The target, a bacterial histidine kinase/HSP90-like ATPase domain-containing protein (possibly a single domain of it): MSAKSIHLNASMKYWDEFIAFIDEVCATTDLSSTKSYRLKLAAEELLSNIVRSSESNCEVTGLLSSLELSSRVVIEKDSHSLEVLFSDNAPQFDPQFDQRDTPSHIEHHVSARPIGGLGLYLVQDSVDAISYEFVDGRNRYMLMMELEPIPQ

The starting design, a 71-residue minibinder: SDEKEKRRQLKHNARRLVYFVSFLAELKEAGNTKKFEKLYSYFLIHIDEVKNDPLFGGKGMELVIAEAKKQ

Predicted complex (target, then binder):
Amino acid sequence: MSAKSIHLNASMKYWDEFIAFIDEVCATTDLSSTKSYRLKLAAEELLSNIVRSSESNCEVTGLLSSLELSSRVVIEKDSHSLEVLFSDNAPQFDPQFDQRDTPSHIEHHVSARPIGGLGLYLVQDSVDAISYEFVDGRNRYMLMMELEPIPQ
Amino acid sequence: SDEKEKRRQLKHNARRLVYFVSFLAELKEAGNTKKFEKLYSYFLIHIDEVKNDPLFGGKGMELVIAEAKKQ
């Protein structure tokens, strides 16, 4: 895999570059077409959330966040998976994926991050696994997709 | 440009629609009622967002359906 990361300001100015990175990851990884489609959807949802939040904060602070996207293939104990990491330096925001309510209680603009109401629910449901942590002043979102088993 | 942003948003909305239709059908076939109901609630929110998006002047659903058929 020739490109392993991209690190740019979190701005719509670089939307095409971020999307191209995700497209290349899908094109160079052994994902089924269904999983490739779902990963692209999840990545677009998460990217939109991060970029729009960065621009909204920039209107107040004068500073854009930075966003690093990276990917790796993990082979471990018969496990074969693709991991895509989103790492931004925005203020800490825990999406609490497992704690989001169903429709009768959804307030689409009252989340801790005011942009992308429905989108974060979809990220969790589209990928095989997701995790969040705040480390070294950065929000880190990891999306995981299971790959086809490696023949023995 | 404004037209580039409209097309980007249209493709995104269509991708969501395709996702919802395919996954809801899969969950219904599998008999997974709990997850079906959860995903169906998200689907209704998506439909409402598309219908009410002023970027498309009330034609959002018509345009999204047409774009989704290309996918």
């Amino acid at each position: 895999m020739s490109a392993k990361s991209i690190h740019l300001n979190a701005s719509m100015k670089y939307w095409d570059e971020f999307i191209a990175f995700i497209d290349e990851v899908c094109a160079t990884t052994d994902l089924s077409s269904t999983k490739s489609y779902r990963l692209k959807l999840a990545a677009e949802e998460l990217l939109s959330n991060i970029v729009r939040s960065s621009e909204s904060n920039c209107e107040v602070t004068g500073l854009l966040s930075s966003l690093e996207l990276s990917s790796r293939v993990v082979i471990e104990k018969d496990s074969h998976s693709l991991e895509v990491l989103f790492s931004d330096n925005a203020p800490q925001f825990d999406p609490q994926f497992d704690q989001r309510d169903t429709p009768s209680h959804i307030e689409h603009h009252v989340s801790a991050r005011p942009i992308g109401g429905l989108g974060l629910y979809l990220v969790q449901d589209s990928v095989d696994a997701i995790s969040y942590e705040f480390v070294d002043g950065r929000n880190r979102y990891m999306l995981m997709m299971e790959l086809e088993p490696i023949p023995q | 440009s404004d037209e580039k942003e409209k097309r980007r948003q249209l493709k995104h909305n269509a991708r969501r629609l395709v996702y919802f239709v395919s996954f809801l059908a899969e969950l219904k076939e599998a008999g997974n009622t709990k997850k079906f109901e959860k995903l169906y609630s998200y689907f209704l929110i998506h439909i409402d967002e598309v219908k009410n998006d002023p970027l498309f002047g009330g034609k959002g659903m018509e345009l999204v359906i047409a774009e989704a058929k290309k996918q």

The site on the target was mostly helical. Tyr37, Leu41, Leu118, Tyr121 and Leu122 offered hydrophobic surface, among charges from Arg38, Glu44, Glu45 and Asp125. The binder laid its first helix across this surface, reaching as far as the target's Met12, Trp15 and Asp16, while its second helix covered the area around target Leu118.

All the structures and binding effects described here were computed, and none was measured. A script made each mutant from the best design so far, called the template, and mutations were carried forward only when a mutant became the new template.

## Mutant 1: R8H, R16N, K38R, Q71E

Binder Arg8 rested on target Met12 and Trp15, and binder Arg16 formed a salt bridge with target Glu45 while lying against Leu118 and Leu122. The binder's Lys38 grazed target Asp125, and its Gln71 hydrogen-bonded to target Tyr37.

Binding was modelled for the four mutations, which together hurt it. No reliable bound arrangement emerged. Losing the Arg16 salt bridge was a plausible cause, though the other changes could have contributed.

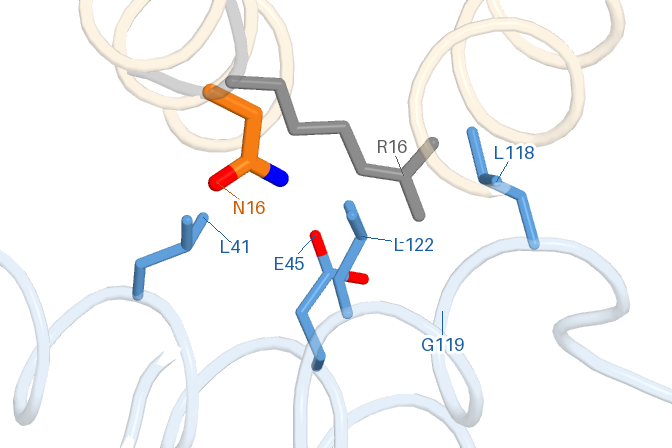
R16N, with the mutant laid onto the template's pose, showing the old side chain in gray, the new one in orange and target residues including Glu45, Leu118 and Leu122 in blue. Only one of the repeated predictions is pictured each time, with dashes for its possible hydrogen bonds; the text counts only contacts that most of the models share.

## Mutant 2: F23R

Phe23, in the binder's first helix, leaned against target Arg38. In silico, F23R greatly raised affinity, and this mutant became the template.

The new arginine formed a salt bridge with target Asp125, and binder Tyr19 gained contacts with target Leu122, Asp125 and Ser126. These gains apparently outweighed the cost of placing a positive charge near target Arg38.

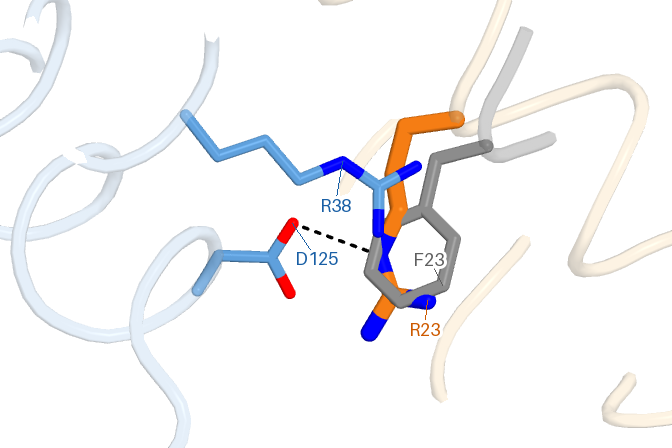
F23R beside target Arg38 and Asp125.

## Mutant 3: R15K, Y19W, R23E, I45N

Binder Arg15 paired with target Glu44 and touched Tyr37 and Leu41. Binder Tyr19 nestled among target Arg38, Leu41, Leu122, Asp125 and Ser126. The binder's Arg23 bridged to target Asp125, and its Ile45 met target Pro114.

Compared with the template, the mutations produced far looser predicted binding, with no trustworthy model of the complex. Glutamate at position 23 would probably repel target Asp125, but its share of the damage was unclear.

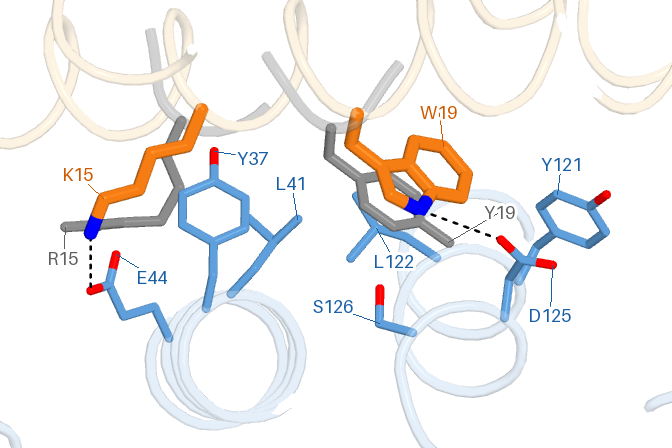
Y19W and R15K with target Tyr37, Leu41, Glu44, Leu122 and Asp125.

## Mutant 4: S22F, N32D, Y40F, H46F

The binder's Ser22 brushed target Arg38, and its His46, in the second helix, just reached target Leu118. Binder Asn32 and Tyr40 had no lasting contact with the target.

Binding was computed for this set, which helped it, and all four mutations entered the template. Only Phe46 among the new residues engaged the target, settling on Leu118, while binder Tyr42 and Ile45 picked up target Pro103. Better hydrophobic cover for the leucine was a reasonable explanation, although H46F was not tested alone.

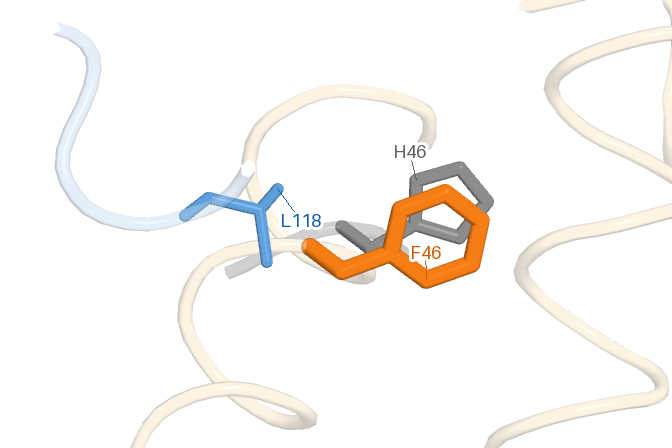
H46F next to target Leu118.

## Mutant 5: E26W

Glu26, in the binder's first helix, made a salt bridge with target Arg38. In silico, E26W lowered affinity. The tryptophan found no stable partner, so the mutation seemed to give up a useful charge pair for nothing in return.

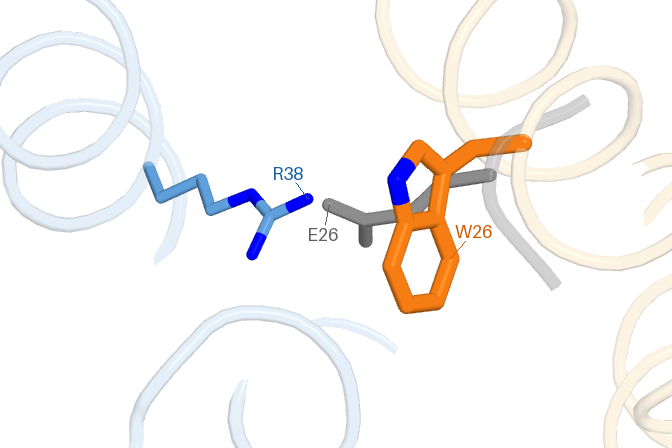
E26W near target Arg38.

## Mutant 6: A14I, E26Q, L39F, Y42R

The binder's Ala14 skimmed target Tyr37, and its Glu26 paired with target Arg38. In its second helix, Leu39 and Tyr42 lay against target Tyr121, with Tyr42 also covering target Pro103 and Leu118.

Predicted binding was much looser than the template's. Gln26 lost the salt bridge, Phe39 moved onto target Leu122 and Asp125, Arg42 let go of target Pro103, and Ile14 added little. The missing charge pair and a new charge on hydrophobic surface may both have mattered.

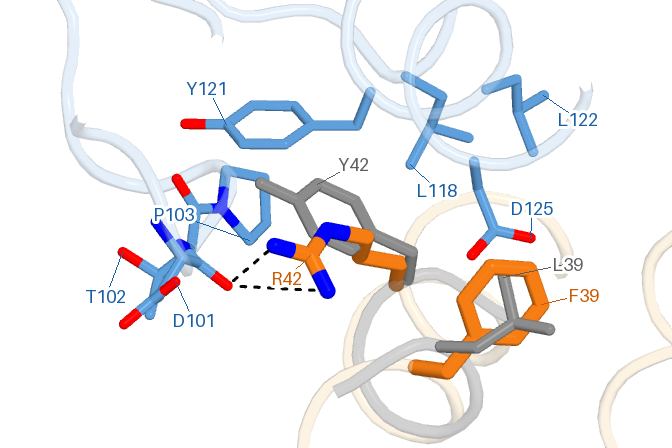
Y42R and L39F with target Pro103, Leu118, Tyr121, Leu122 and Asp125.

## Mutant 7: R15E, R16K, L39I, E49L

Binder Arg15 and Arg16 paired with target Glu44 and Glu45, respectively. The binder's Leu39 touched target Tyr121, and its Glu49 grazed target Leu118.

When binding was modelled, these mutations hurt it badly. Glu15 now faced target Glu44, making repulsion a likely contributor. Lys16 kept its salt bridge but lost target Leu118. New contacts, including Ile39 with target Asp125 and Leu49 with target Ile115, evidently did not compensate.

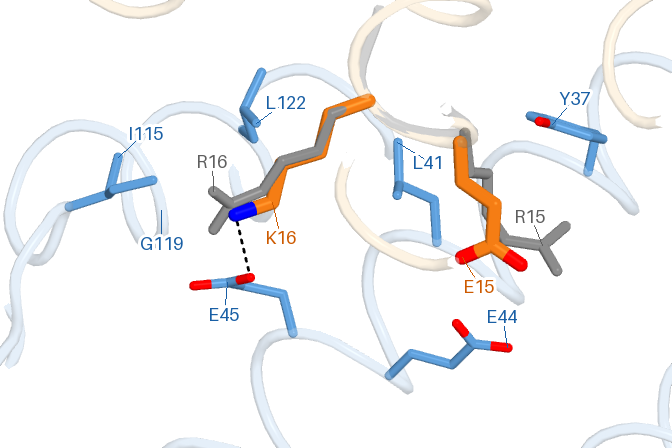
R15E and R16K with target Tyr37, Glu44, Glu45 and Leu122.

## Mutant 8: E5P, V18F

In the binder's first helix, Glu5 formed a salt bridge with target Arg52, and Val18 sat against target Tyr37. In silico, E5P and V18F left affinity about the same, so the template stayed.

Phe18 still met target Tyr37. Pro5 lost the salt bridge, while binder Arg8 gained one with target Asp16. The changes may have been minor or may have cancelled out.

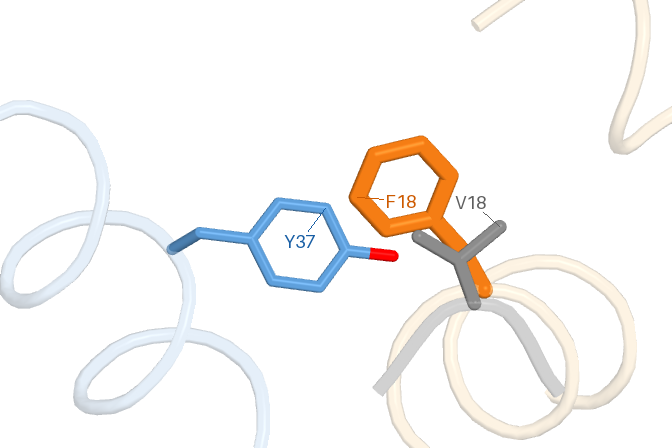
V18F beside target Tyr37.

## Mutant 9: R8I, E67D

Binder Arg8 lay on target Met12 and Trp15, while Glu67, in the binder's third helix, hydrogen-bonded to target Tyr37. Compared with the template, this pair gave equivalent predicted binding and was not kept.

Ile8 covered the same target residues, suggesting that nonpolar contact was enough there. Asp67 no longer held target Tyr37, at little apparent cost.

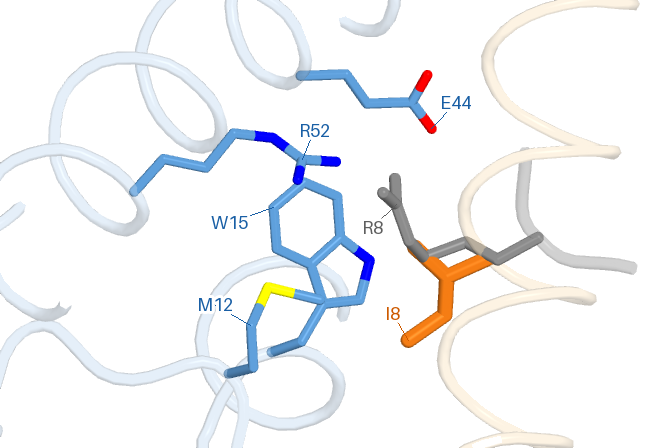
R8I with target Met12, Trp15, Glu44 and Arg52.

## Mutant 10: H12D, E49A

His12, in the binder's first helix, hydrogen-bonded to target Glu44 and Glu45, whereas binder Glu49 only skimmed target Leu118. Binding was computed for the two mutations, which weakened it.

Asp12 lost those hydrogen bonds and put a negative charge near target Glu44, and Ala49 made only glancing contact with target Ser111. An acid facing an acidic patch seemed the likelier problem.

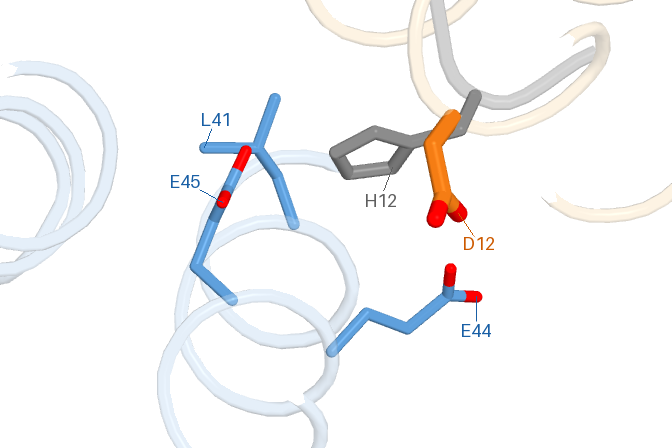
H12D with target Leu41, Glu44 and Glu45.

## Mutant 11: H12N, R16H, Y42V, Q71E

Binder His12 and Arg16 both engaged target Glu45. The binder's Tyr42 covered target Pro103, Leu118 and Tyr121, and its terminal Gln71 touched target Tyr37.

In silico, the mutations sharply lowered affinity. The binder could not be placed with any certainty, so its new contacts were unknown. Shortening several interface side chains at once probably removed too much support.

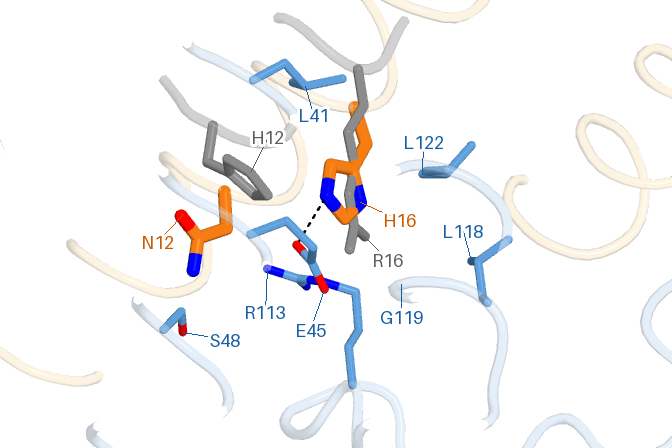
R16H and H12N with target Leu41, Glu45, Leu118 and Leu122.

## Mutant 12: K38R, Y42Q, F46H, Q71V

Binder Lys38 hydrogen-bonded to the backbone of target Arg100 and touched Asp101 and Tyr121. The binder's Tyr42 and Phe46 shared target Leu118, and its Gln71 met target Tyr37.

Relative to the template, modelled binding was looser. Gln42 left target Leu118 and Pro103, although His46 still reached the leucine. The binder's new Arg38 paired with target Asp101, and its Val71 made backbone hydrogen bonds to target Ser33 and Thr34. Those polar gains perhaps could not repay the lost hydrophobic cover.

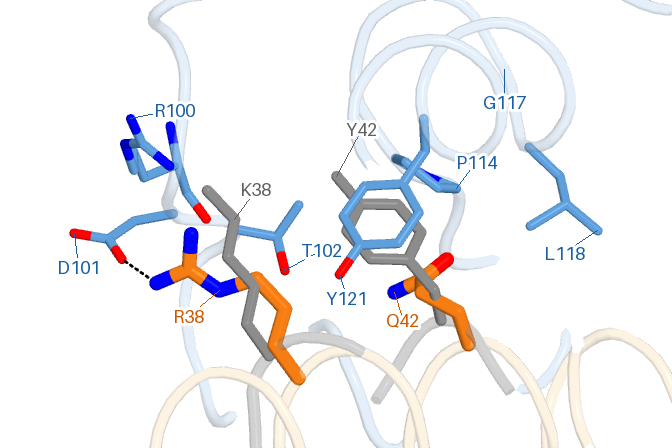
Y42Q and K38R with target Arg100, Asp101, Pro114, Leu118 and Tyr121.

## Mutant 13: S41N, Q71M

Ser41, in the binder's second helix, touched target Pro103, and binder Gln71 rested on target Tyr37. Binding was modelled for the pair, which neither helped nor hurt it, leaving the template unchanged.

Asn41 met target Ile106 instead, and Met71 stayed on target Tyr37. This looked like an even exchange of peripheral contacts.

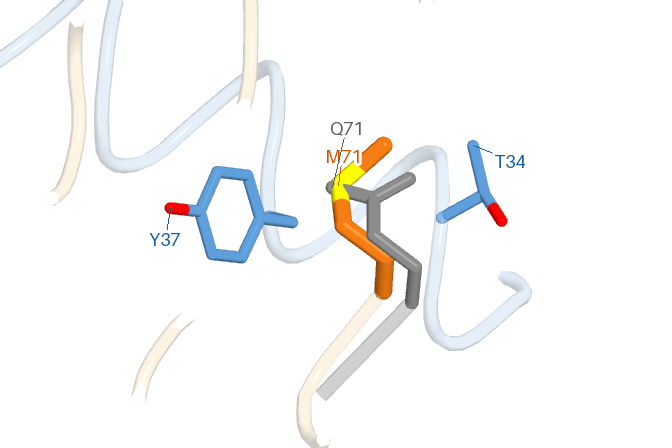
Q71M near target Thr34 and Tyr37.

## Mutant 14: R23W

Binder Arg23 formed a salt bridge with target Asp125, close to the like charge of target Arg38. In silico, R23W lowered affinity by a wide margin.

The tryptophan pressed against target Arg38, Leu41 and Ser126, and the binder shifted, with its Arg15, Val18 and Tyr19 each giving up contact. The bulky ring appeared both to forfeit the salt bridge and to unseat the first helix.

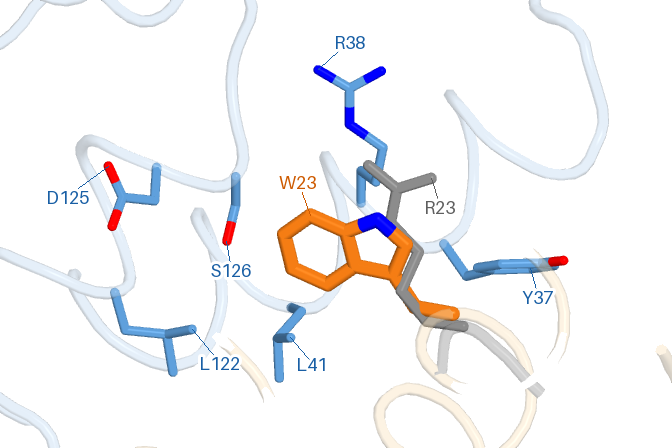
R23W, with the template laid onto the new pose, among target Arg38, Leu41, Asp125 and Ser126.

## Mutant 15: L39K, E67L

The binder's Leu39 lay against target Tyr121, and its Glu67 hydrogen-bonded to target Tyr37. Compared with the template, the mutations produced looser predicted binding.

Lys39 formed a salt bridge with target Asp125, while binder Arg23 lost its own, suggesting competition for the same acid. Leu67 lost hold of target Tyr37, but a similar loss had been tolerated in mutant 9.

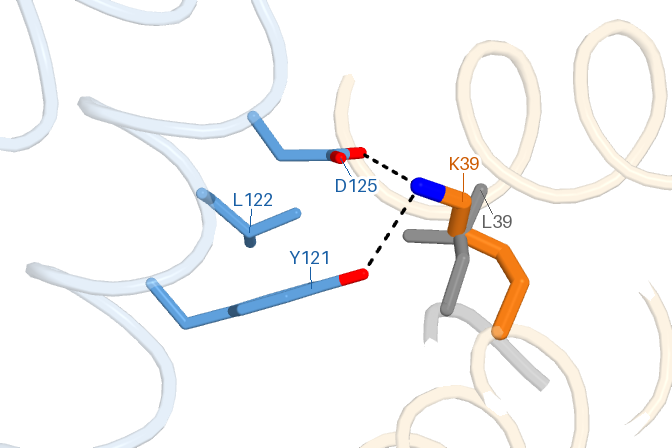
L39K with target Tyr121, Leu122 and Asp125.

## Mutant 16: N13Y, L39S

Asn13, in the binder's first helix, had no consistent target partner, while binder Leu39 touched target Tyr121. Binding was computed for the pair, which improved it, and both mutations joined the template.

Tyr13 stayed clear of the target, Ser39 only brushed target Tyr121, and some contacts elsewhere disappeared, including the hydrogen bond from binder His12 to target Glu44. The contacts did not explain this gain.

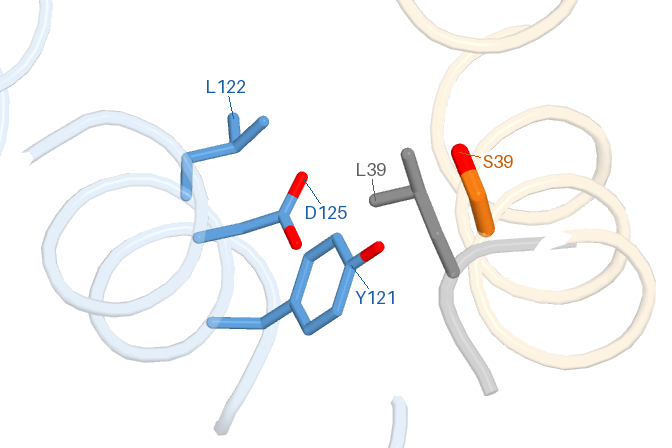
L39S with target Tyr121, Leu122 and Asp125.

## Mutant 17: F20M, R23Y

In the binder's first helix, Phe20 covered target Leu118 and Leu122, and Arg23 paired with target Asp125. In silico, F20M and R23Y greatly reduced affinity.

Met20 kept only target Leu122, and Tyr23 offered target Asp125 a hydrogen bond. A neutral partner was probably a poor substitute for a charged one, though the thinner leucine contact could also have mattered.

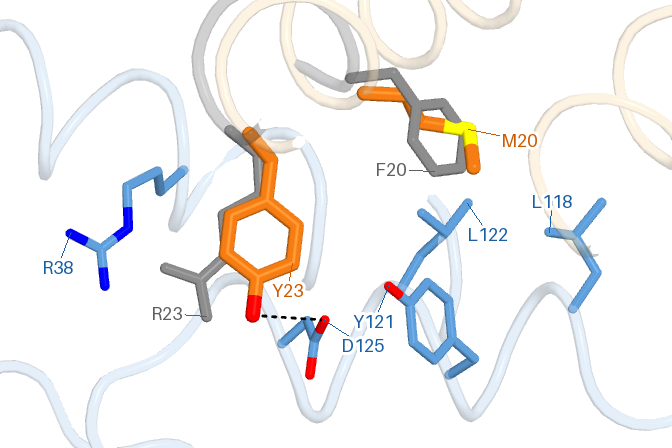
F20M and R23Y with target Arg38, Leu118, Leu122 and Asp125.

## Mutant 18: R23F, K28A, I47L, G58P

Binder Arg23 held its salt bridge to target Asp125, whereas binder Lys28, Ile47 and Gly58 made no regular contact with the target. Against the template, this set gave far looser computed binding.

Phe23 touched target Asp125 without matching its charge, and the other new residues remained off the interface. The lost salt bridge was the simplest explanation, although effects on the binder's fold were possible.

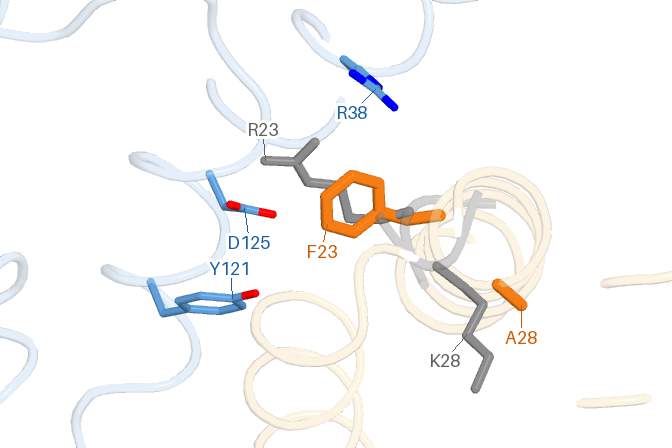
R23F and K28A with target Arg38, Tyr121 and Asp125.

## Mutant 19: R16K, Y19W

Binder Arg16 paired with target Glu45 and lay across Leu118 and Leu122. Binder Tyr19 fitted among target Arg38, Leu41, Leu122 and Ser126, hydrogen-bonding to the side chain and backbone of target Asp125.

Binding was modelled for these mutations, which hurt it severely. Lys16 again kept the salt bridge but lost target Leu118. Trp19 reached target Tyr121 and hydrogen-bonded to Ser126, but gave up target Arg38 and the hydrogen bonds to Asp125. Side-chain shape seemed to matter at one or both positions.

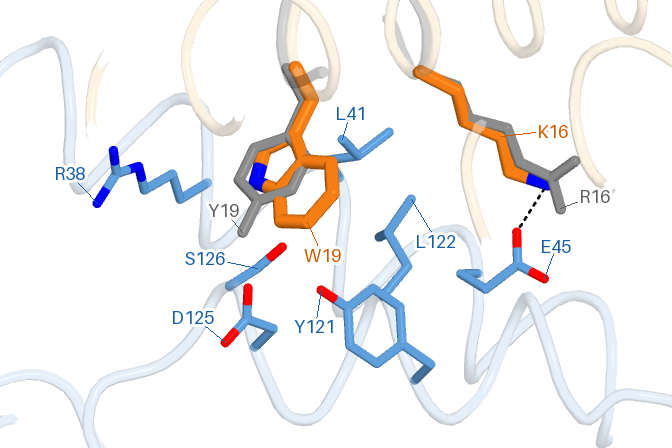
Y19W and R16K with target Arg38, Glu45, Tyr121, Asp125 and Ser126.

## The overall best design

The best design was mutant 16: SDEKEKRRQLKHYARRLVYFVFRLAELKEAGDTKKFEKSFSYFLIFIDEVKNDPLFGGKGMELVIAEAKKQ

It carried N13Y, S22F, F23R, N32D, L39S, Y40F and H46F. Its predicted binding was far better than the starting design's, and its interface was modelled with confidence.

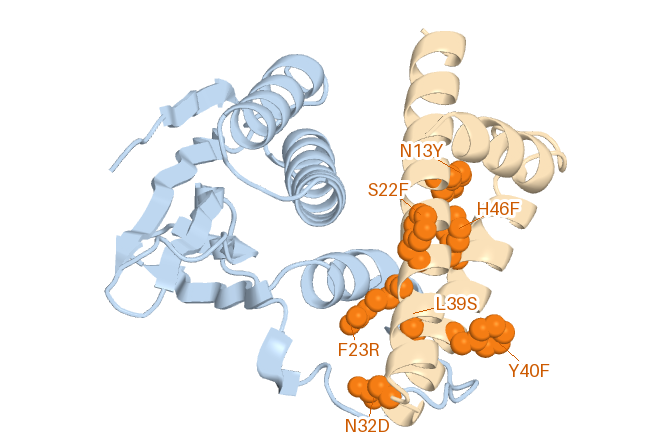
The whole final complex, with the target in pale blue, the binder in pale orange and the side chains that differ from the start as orange spheres.

## What this target wants from a binder

The predictions most clearly favored arginine at binder position 23, paired with target Asp125. It brought a large gain alone, and every mutant that replaced it fared far worse. Along the same helix, they favored matching the target's other charges, with binder Glu26 opposite target Arg38, and binder His12, Arg15 and Arg16 facing target Glu44 and Glu45.

They also favored aromatic side chains over the hydrophobic surface. Binder Tyr19 lay on target Leu41 and Leu122 while hydrogen-bonding to Asp125, and binder Phe20, Tyr42 and Phe46 surrounded target Leu118. Small, neutral serine did well at binder position 39, alongside Tyr13, while positions 8, 18, 41, 67 and 71 tolerated some change. Except at positions 23 and 26, these preferences were inferred from combined mutations.

The changes to avoid, according to the predictions, were acids facing target Glu44, aromatic rings at binder position 23, polar replacements for binder Tyr42, and a rival positive charge near target Asp125. Even the conservative pairing of lysine at binder position 16 and tryptophan at 19 was strongly disfavored.